Side-chain swaps in a nanobody directed at a phage baseplate plug protein

The target is a phage baseplate plug family protein from Parasutterella, possibly a single domain of it: MKTYEIPLNSFAEEFNVEIQGVNYLLRTKWNEPLQEWTLDIGRSENDWLIRNLALVAGENLLQQYEHLKLGFGLIVVTDGDEKADPTETNLGTDSHLIVVTND

The starting binder is a nanobody, numbered sequentially rather than by an antibody scheme: EVQLVESGGGLVQAGGSLRLSCAASGSIFGFNTMGWYRQAPGKQRVVVASIIGENILMYSNSVKGRFTISRDNAKNTVYLQMNSLKPEDTAVYYCWLKRQLGGAYWGQGTQVTVSS

In silico complex, binder last:
Amino acid sequence: MKTYEIPLNSFAEEFNVEIQGVNYLLRTKWNEPLQEWTLDIGRSENDWLIRNLALVAGENLLQQYEHLKLGFGLIVVTDGDEKADPTETNLGTDSHLIVVTND
Amino acid sequence: EVQLVESGGGLVQAGGSLRLSCAASGSIFGFNTMGWYRQAPGKQRVVVASIIGENILMYSNSVKGRFTISRDNAKNTVYLQMNSLKPEDTAVYYCWLKRQLGGAYWGQGTQVTVSS
């Protein structure tokens, strides 16, 4: 098992990341009504696989999406309190998005 | 302690190319992510490109296809090849190094200015 942090920022952004040879388009958004960050995961702007995945600390965020066979997991951990969810201002600084692979 | 030595910035015309380099040295055991952020005047520092671990490449959408990040693990050096530069790419570019679940280290920054 290997783990890697995807560096994020505390504002909405969209970026490409290659995981195990496969390119993914990731998009983060702050959901003001729910007070949470969300993540969209796709292959392109016209092929979104997962939308509005809540970035919350704890178990693998992709557990319910095993049918997509992505081959990796995502977890969120926060400095000082690994169970705390990201805040509007600490995503990427104190709260970290971690990719987990089977290697 | 970690030392980051950046080079390669400068002034270039739109459509041109630059190659940035950043060598890391010192107590760098346990660092698995190197990359580049940039900051335009009056804006927040944002990611440009990162190599995460051995083979995870990350690019902001605005530079994908134009910029290429690479690293030489033997030299603990990360490179950013910037092609097809646009005035919007004008910024201070910061080399960046991070431990997994830990602190990050920043270079002093190198100015890239793209003229029209």
């Amino acid at each position: 098992m290997k783990t890697y942090e995807i560096p994020l920022n505390s504002f909405a952004e969209e970026f490409n990341v290659e995981i195990q040879g496969v390119n993914y388009l990731l998009r983060t958004k702050w959901n003001e009504p729910l007070q949470e960050w969300t993540l969209d995961i796709g292959r392109s702007e016209n092929d979104w696989l997962i939308r509005n995945l809540a970035l919350v600390a704890g178990e693998n965020l992709l557990q319910q999406y095993e049918h997509l066979k992505l081959g990796f997991g995502l977890i969120v951990v926060t400095d000082g309190d690994e169970k705390a969810d990201p805040t509007e201002t600490n995503l990427g600084t104190d709260s970290h998005l971690i990719v987990v692979t089977n290697d | 302690e970690v030392q980051l030595v950046e080079s390669g910035g400068g002034l270039v015309q739109a459509g041109g190319s630059l190659r940035l380099s950043c060598a890391a040295s010192g107590s760098i055991f346990g660092f698995n992510t190197m990359g580049w952020y940039r900051q335009a005047p009056g804006k927040q520092r944002v990611v440009v490109a990162s190599i995460i671990g051995e083979n995870i490449l990350m690019y902001s959408n605005s530079v994908k296809g134009r910029f290429t990040i690479s690293r030489d693990n033997a030299k603990n050096t990360v490179y950013l090849q910037m092609n097809s530069l646009k005035p919007e790419d004008t910024a201070v570019y910061y080399c960046w190094l991070k431990r997994q679940l830990g602190g990050a280290y920043w270079g002093q920054g190198t100015q890239v200015t793209v003229s029209s």

All structures and effects described here come from computation, and none has been measured in an experiment.

The first design applies Ile52Leu to the starting binder, which serves as the template until a design improves on it. Ile52, in CDR2, rests against Tyr4 and Pro7 of the target. With Ile52Leu included, the binder is predicted to track the template closely. Leucine keeps both contacts and also reaches target Ile6. The two side chains are equal in size and similarly hydrophobic, which may make them interchangeable here. The template keeps Ile52.

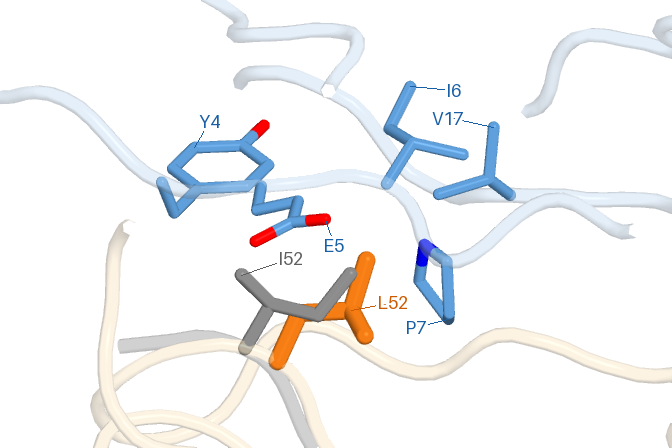
Ile52Leu is shown near target Tyr4, Ile6 and Pro7, with the old side chain in gray, the new one in orange and target residues in blue. Dashes in these pictures mark polar contacts in a single prediction; the description keeps to bonds found in a majority of the models.

Ile56Phe changes another CDR2 residue that lies against target Tyr4. In the model, this form performs far worse than the template. No reliable binding pose emerges, so the phenylalanine's contacts cannot be described. A broad, rigid ring may be hard to fit where the aliphatic side chain sits.

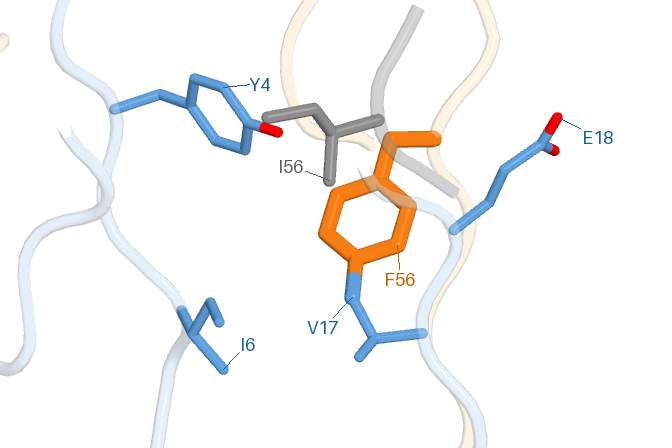
Ile56Phe is shown with target Tyr4, Ile6, Val17 and Glu18.

Gln100Arg alters a CDR3 residue that only grazes target Thr3 and Tyr4. Per the model, the swap probably lowers affinity by a large margin, and the binder's placement becomes uncertain. Arginine adds length and a positive charge, but the faint original contacts do not explain so large an effect.

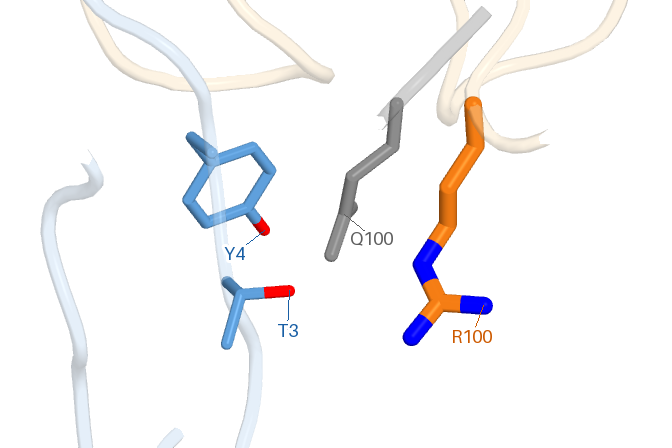
Gln100Arg is shown beside target Thr3 and Tyr4.

Lys98Val replaces the CDR3 lysine that forms a salt bridge with target Glu5. As long as this swap is present, the binder is expected to underperform the template. The model cannot position this design with confidence. Valine is short and uncharged and cannot pair with a carboxylate, so loss of the salt bridge is a plausible cause.

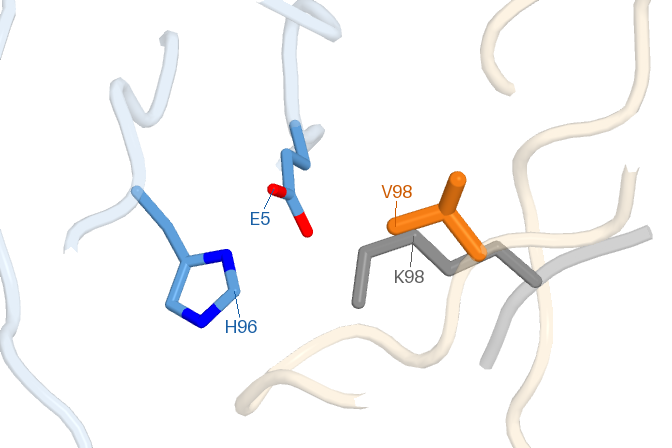
Lys98Val is shown with target Glu5 and His96.

Leu57Ile falls on a CDR2 residue whose backbone hydrogen-bonds to the backbone of target Glu18, in a strand. The Leu57Ile form is computed to perform worse than the template. The hydrogen bond survives, so the contacts leave the decline unexplained. Isoleucine branches closer to the main chain, which might crowd its neighbors.

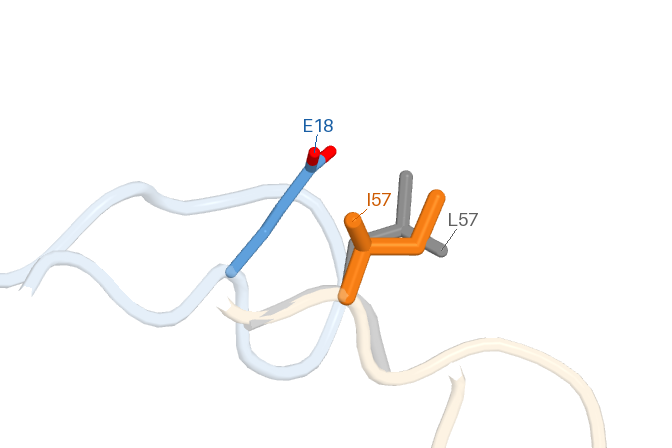
Leu57Ile is shown next to target Glu18.

Leu101Ser shortens a CDR3 side chain that brushes target Glu5 and Ile98. According to the model, it probably reduces affinity. The small, polar serine makes no lasting contact with the target, which suggests that even a lightly engaged leucine offers useful nonpolar surface.

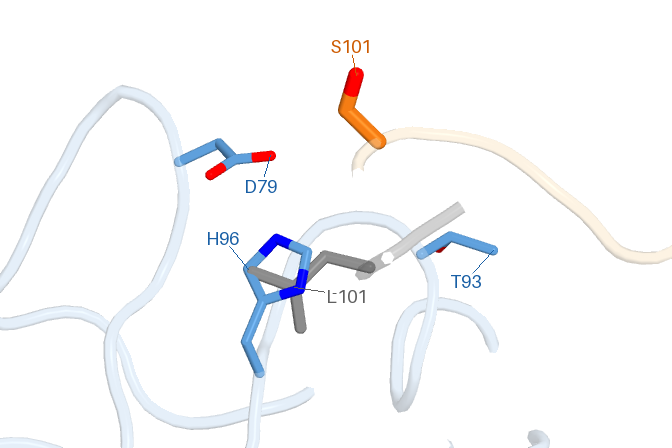
Leu101Ser is shown with the old binder laid onto the new pose, along with target Asp79, Thr93 and His96.

Glu54Ile removes a negative charge from a CDR2 position that has no consistent target contact in the template. With this swap, the binder is predicted to fall far short of the template, and no dependable pose is found. The template's contacts do not account for this. The glutamate may be attracted to nearby target Lys2, or an exposed loop position may simply be a poor place for a hydrophobic group.

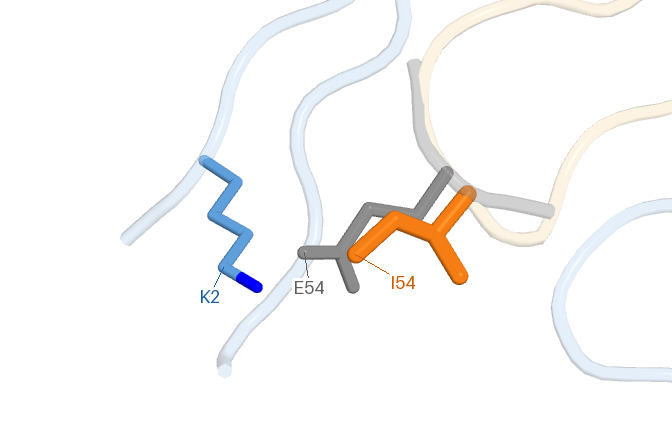
Glu54Ile is shown near target Lys2.

Ser50Ile changes a CDR2 residue that also lacks a stable contact with the target. The Ser50Ile form is predicted to perform better than the template. Isoleucine now packs against target Pro7, which binder Ile52, Met58 and Trp96 already touch in the starting design. The larger nonpolar side chain probably fills space that serine leaves open beside the proline ring. This design becomes the template.

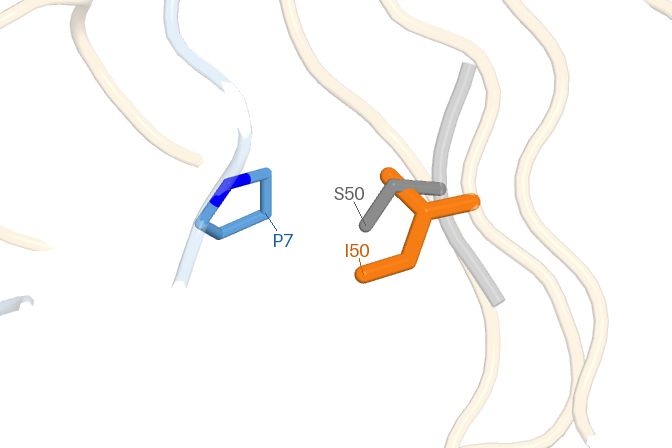
Ser50Ile is shown with target Pro7.

Leu101Ser is next applied to the template that carries Ile50. Here Leu101 makes a backbone hydrogen bond to target Glu5 and lies against target His96. Per the model, the swap probably weakens binding in this setting too. Serine holds neither contact. Since a backbone bond needs no particular side chain, its loss suggests that leucine helps keep this part of CDR3 against the target. Leu101 stays.

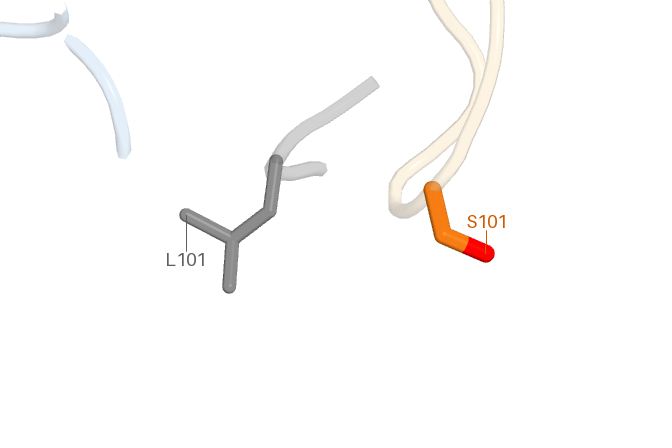
Leu101Ser is shown with the old binder laid onto the new pose and no target residue close enough to draw.

Ile56Met puts an unbranched side chain at a position that now touches target Tyr4 and Val99. As long as Ile56Met is included, the binder is expected to outbind the template. Methionine retains both contacts and extends to target Ile6, Val17 and Ile19. Elsewhere, binder Gln44 and Val46 pick up packing on target Phe11 and binder Asn61 gains a hydrogen bond to target Glu45, while binder Met58 loses touch with target Val17. A long, flexible chain seems able to thread into this hydrophobic patch in a way that isoleucine and phenylalanine cannot. The design, with Ile50 and Met56, becomes the template.

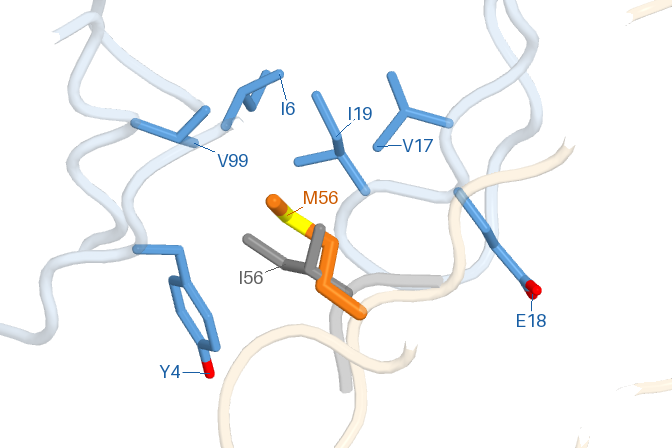
Ile56Met is shown among target Tyr4, Ile6, Val17, Ile19 and Val99.

Tyr59Trp enlarges a CDR2 residue held to target Asn16 by a hydrogen bond between the two backbones. In the model, the Tyr59Trp form performs better than the template. The bond remains, and the indole ring lies across target Asn16, Glu18 and Asn23. Binder Ile52 also gains a contact with target Glu5, whereas binder Lys64 stops packing on target Asn16 and binder Gln100 loses a hydrogen bond to target Thr3. The wider ring probably helps by covering more of the strand surface, since even polar side chains offer carbon atoms to pack against. Trp59 joins Ile50 and Met56 in the template.

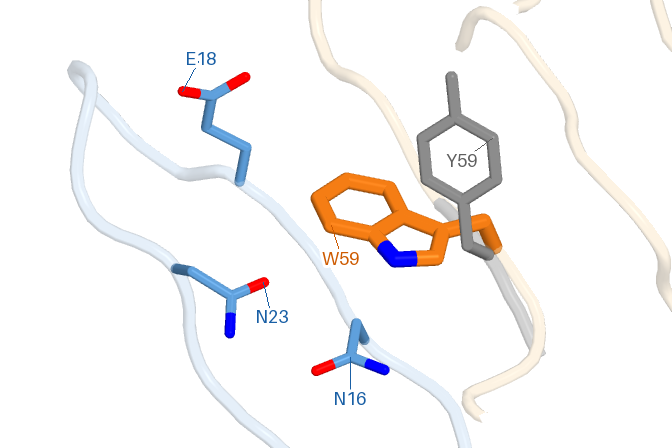
Tyr59Trp is shown with target Asn16, Glu18 and Asn23.

Met58Thr replaces the CDR2 methionine that contacts target Ile6, Pro7 and Phe15. The model indicates that the swap probably lowers affinity sharply. Threonine touches target Phe15 and Val17 but no longer reaches Ile6 or Pro7. Binder Ile52 loses target Glu5 and Ile6, and binder Val46 loses target Phe11, although binder Leu101 regains its contacts with target Glu5 and His96. The short, branched side chain appears unable to span the gap between the target's Phe15 strand and its Pro7 loop.

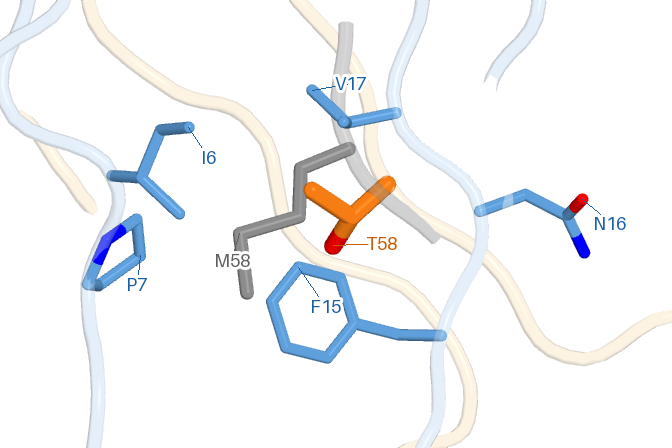
Met58Thr is shown with target Ile6, Pro7, Phe15 and Val17.

Asn55Lys changes a CDR2 residue that hydrogen-bonds to target Tyr4. With lysine in place, the binder is predicted to underperform the template by a wide margin. The lysine finds no regular partner on the target. Binder Ile52 again loses target Glu5 and Ile6, while binder Leu101 again engages target Glu5 and His96. The compact amide probably suits Tyr4 better than a long, charged chain does, and it may also support the turn of the loop.

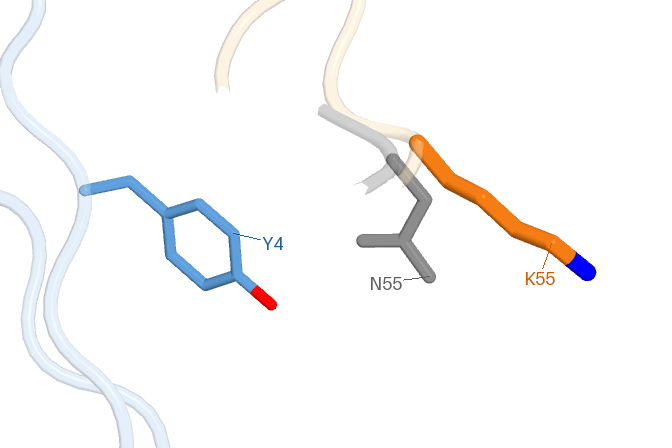
Asn55Lys is shown beside target Tyr4.

Ile52Val trims one carbon from a side chain that now contacts target Tyr4, Glu5, Ile6 and Pro7. This form is computed to perform far worse than the template. Valine keeps only Pro7, and the binder shifts on the target. New interactions appear, including binder Tyr37 with target Asn9 and binder Val47 with target Phe15. However, binder Gln44 and Val46 leave target Phe11, and a salt bridge from binder Glu54 to target Lys2 breaks. Given that leucine is tolerated in the starting binder, reach seems to matter more than the exact branching at position 52.

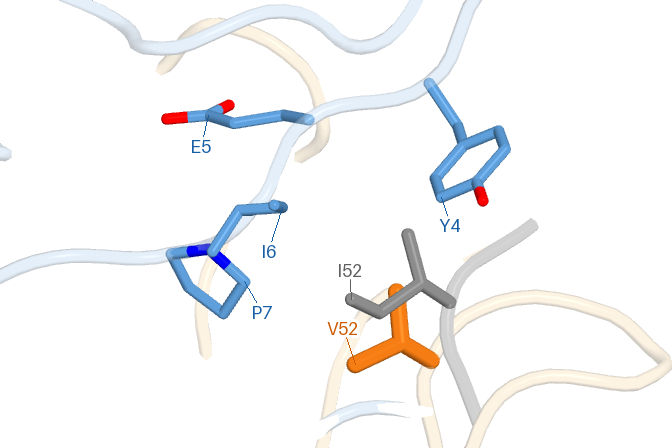
Ile52Val is shown with target Tyr4, Glu5, Ile6 and Pro7.

Met58Val places a short, wholly nonpolar side chain where methionine meets target Ile6, Pro7 and Phe15. Per the model, it probably causes a large drop in affinity. Like threonine, valine touches only target Phe15 and Val17, and binder Ile52 loses target Glu5, Ile6 and Pro7. Binder Lys98, Gln100 and Leu101 gain contacts that do not make up the difference. The parallel between valine and threonine points to short length or branching as the problem, more than polarity.

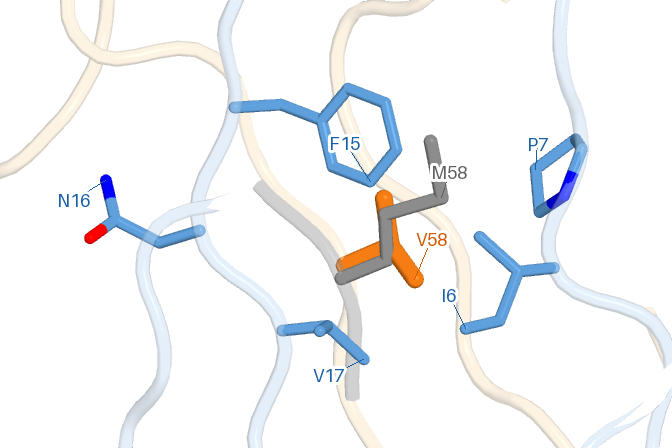
Met58Val is shown with target Ile6, Pro7, Phe15 and Val17.

Met56His introduces an imidazole ring where methionine packs against target Tyr4, Ile6, Val17 and Val99. As long as it carries this swap, the binder is expected to trail far behind the template. Histidine retains only Tyr4, and the binding pose moves. Hydrogen bonds form from the binder to target Asn9, Ala12 and Asn16, but packing on target Phe11 is lost, as is the contact between binder Ile52 and target Tyr4. Together with the phenylalanine design, this suggests that rings fit the site poorly, and histidine's polarity may be a further mismatch.

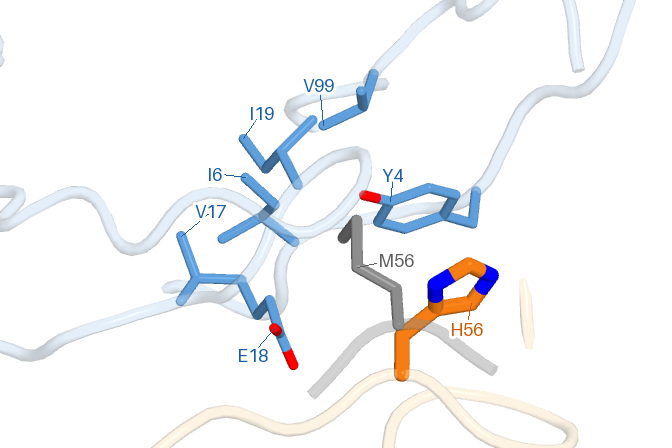
Met56His is shown with target Tyr4, Ile6, Val17 and Val99.

Leu57Ile is now applied between Met56 and Met58, where Leu57 still pairs through its backbone with target Glu18. The Leu57Ile form is again predicted to perform worse than the template. The hydrogen bond persists as before, so the contacts give no explanation, although the repeat suggests a real preference for leucine in the model. The template keeps Leu57.

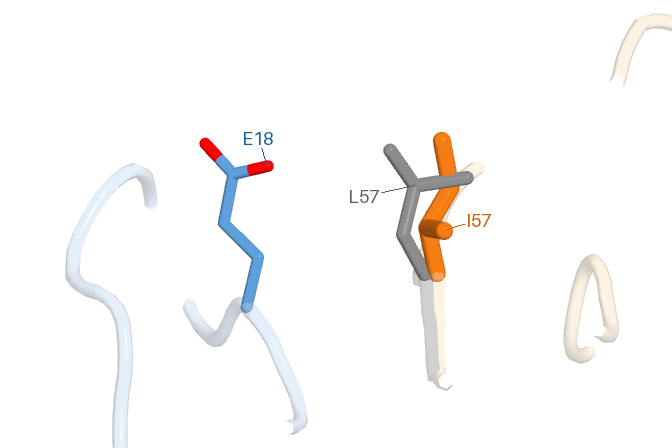
Leu57Ile is shown with target Glu18.

The best design overall carries Ser50Ile, Ile56Met and Tyr59Trp. It is predicted to bind far better than the starting nanobody, and its interface is modelled with confidence.

Its sequence is: EVQLVESGGGLVQAGGSLRLSCAASGSIFGFNTMGWYRQAPGKQRVVVAIIIGENMLMWSNSVKGRFTISRDNAKNTVYLQMNSLKPEDTAVYYCWLKRQLGGAYWGQGTQVTVSS

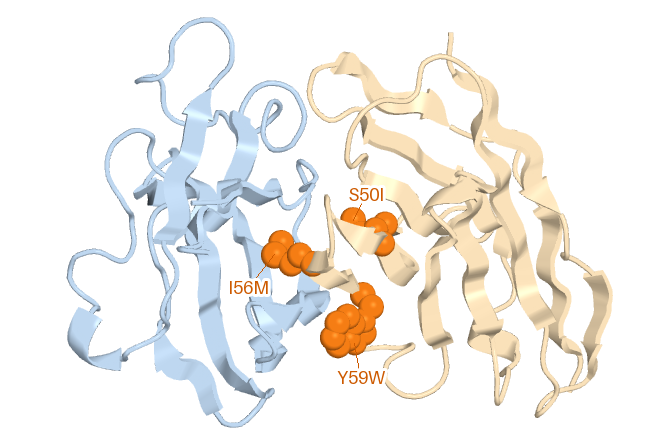
The whole final complex is shown with the target in pale blue, the binder in pale orange and the side chains that differ from the start as orange spheres.

For this target, the predictions favor an interface carried mainly by CDR2, with backbone hydrogen bonds from binder positions 57 and 59 to target Glu18 and Asn16 and hydrophobic packing around target Tyr4, Ile6 and Pro7. They favor isoleucine at binder position 50, isoleucine or a residue of leucine's size at 52, long and flexible methionines at 56 and 58, leucine at 57 and a broad tryptophan ring at 59. The polar partners worth keeping are binder Glu54, Asn55 and Lys98, which meet target Lys2, Tyr4 and Glu5, respectively. Binder Gln44 and Val46 on target Phe11, Trp96 on target Pro7 and Asn61 on target Asn16 complete the modelled interface, though no swap tests them.

The predictions disfavor shortening the side chain at binder position 52 or 58, placing a phenylalanine or histidine ring at 56, using isoleucine at 57, and replacing the polar partners with side chains that cannot make the same bonds. They also disfavor arginine at 100 and serine at 101, so a position that seems only lightly engaged should not be assumed free to change.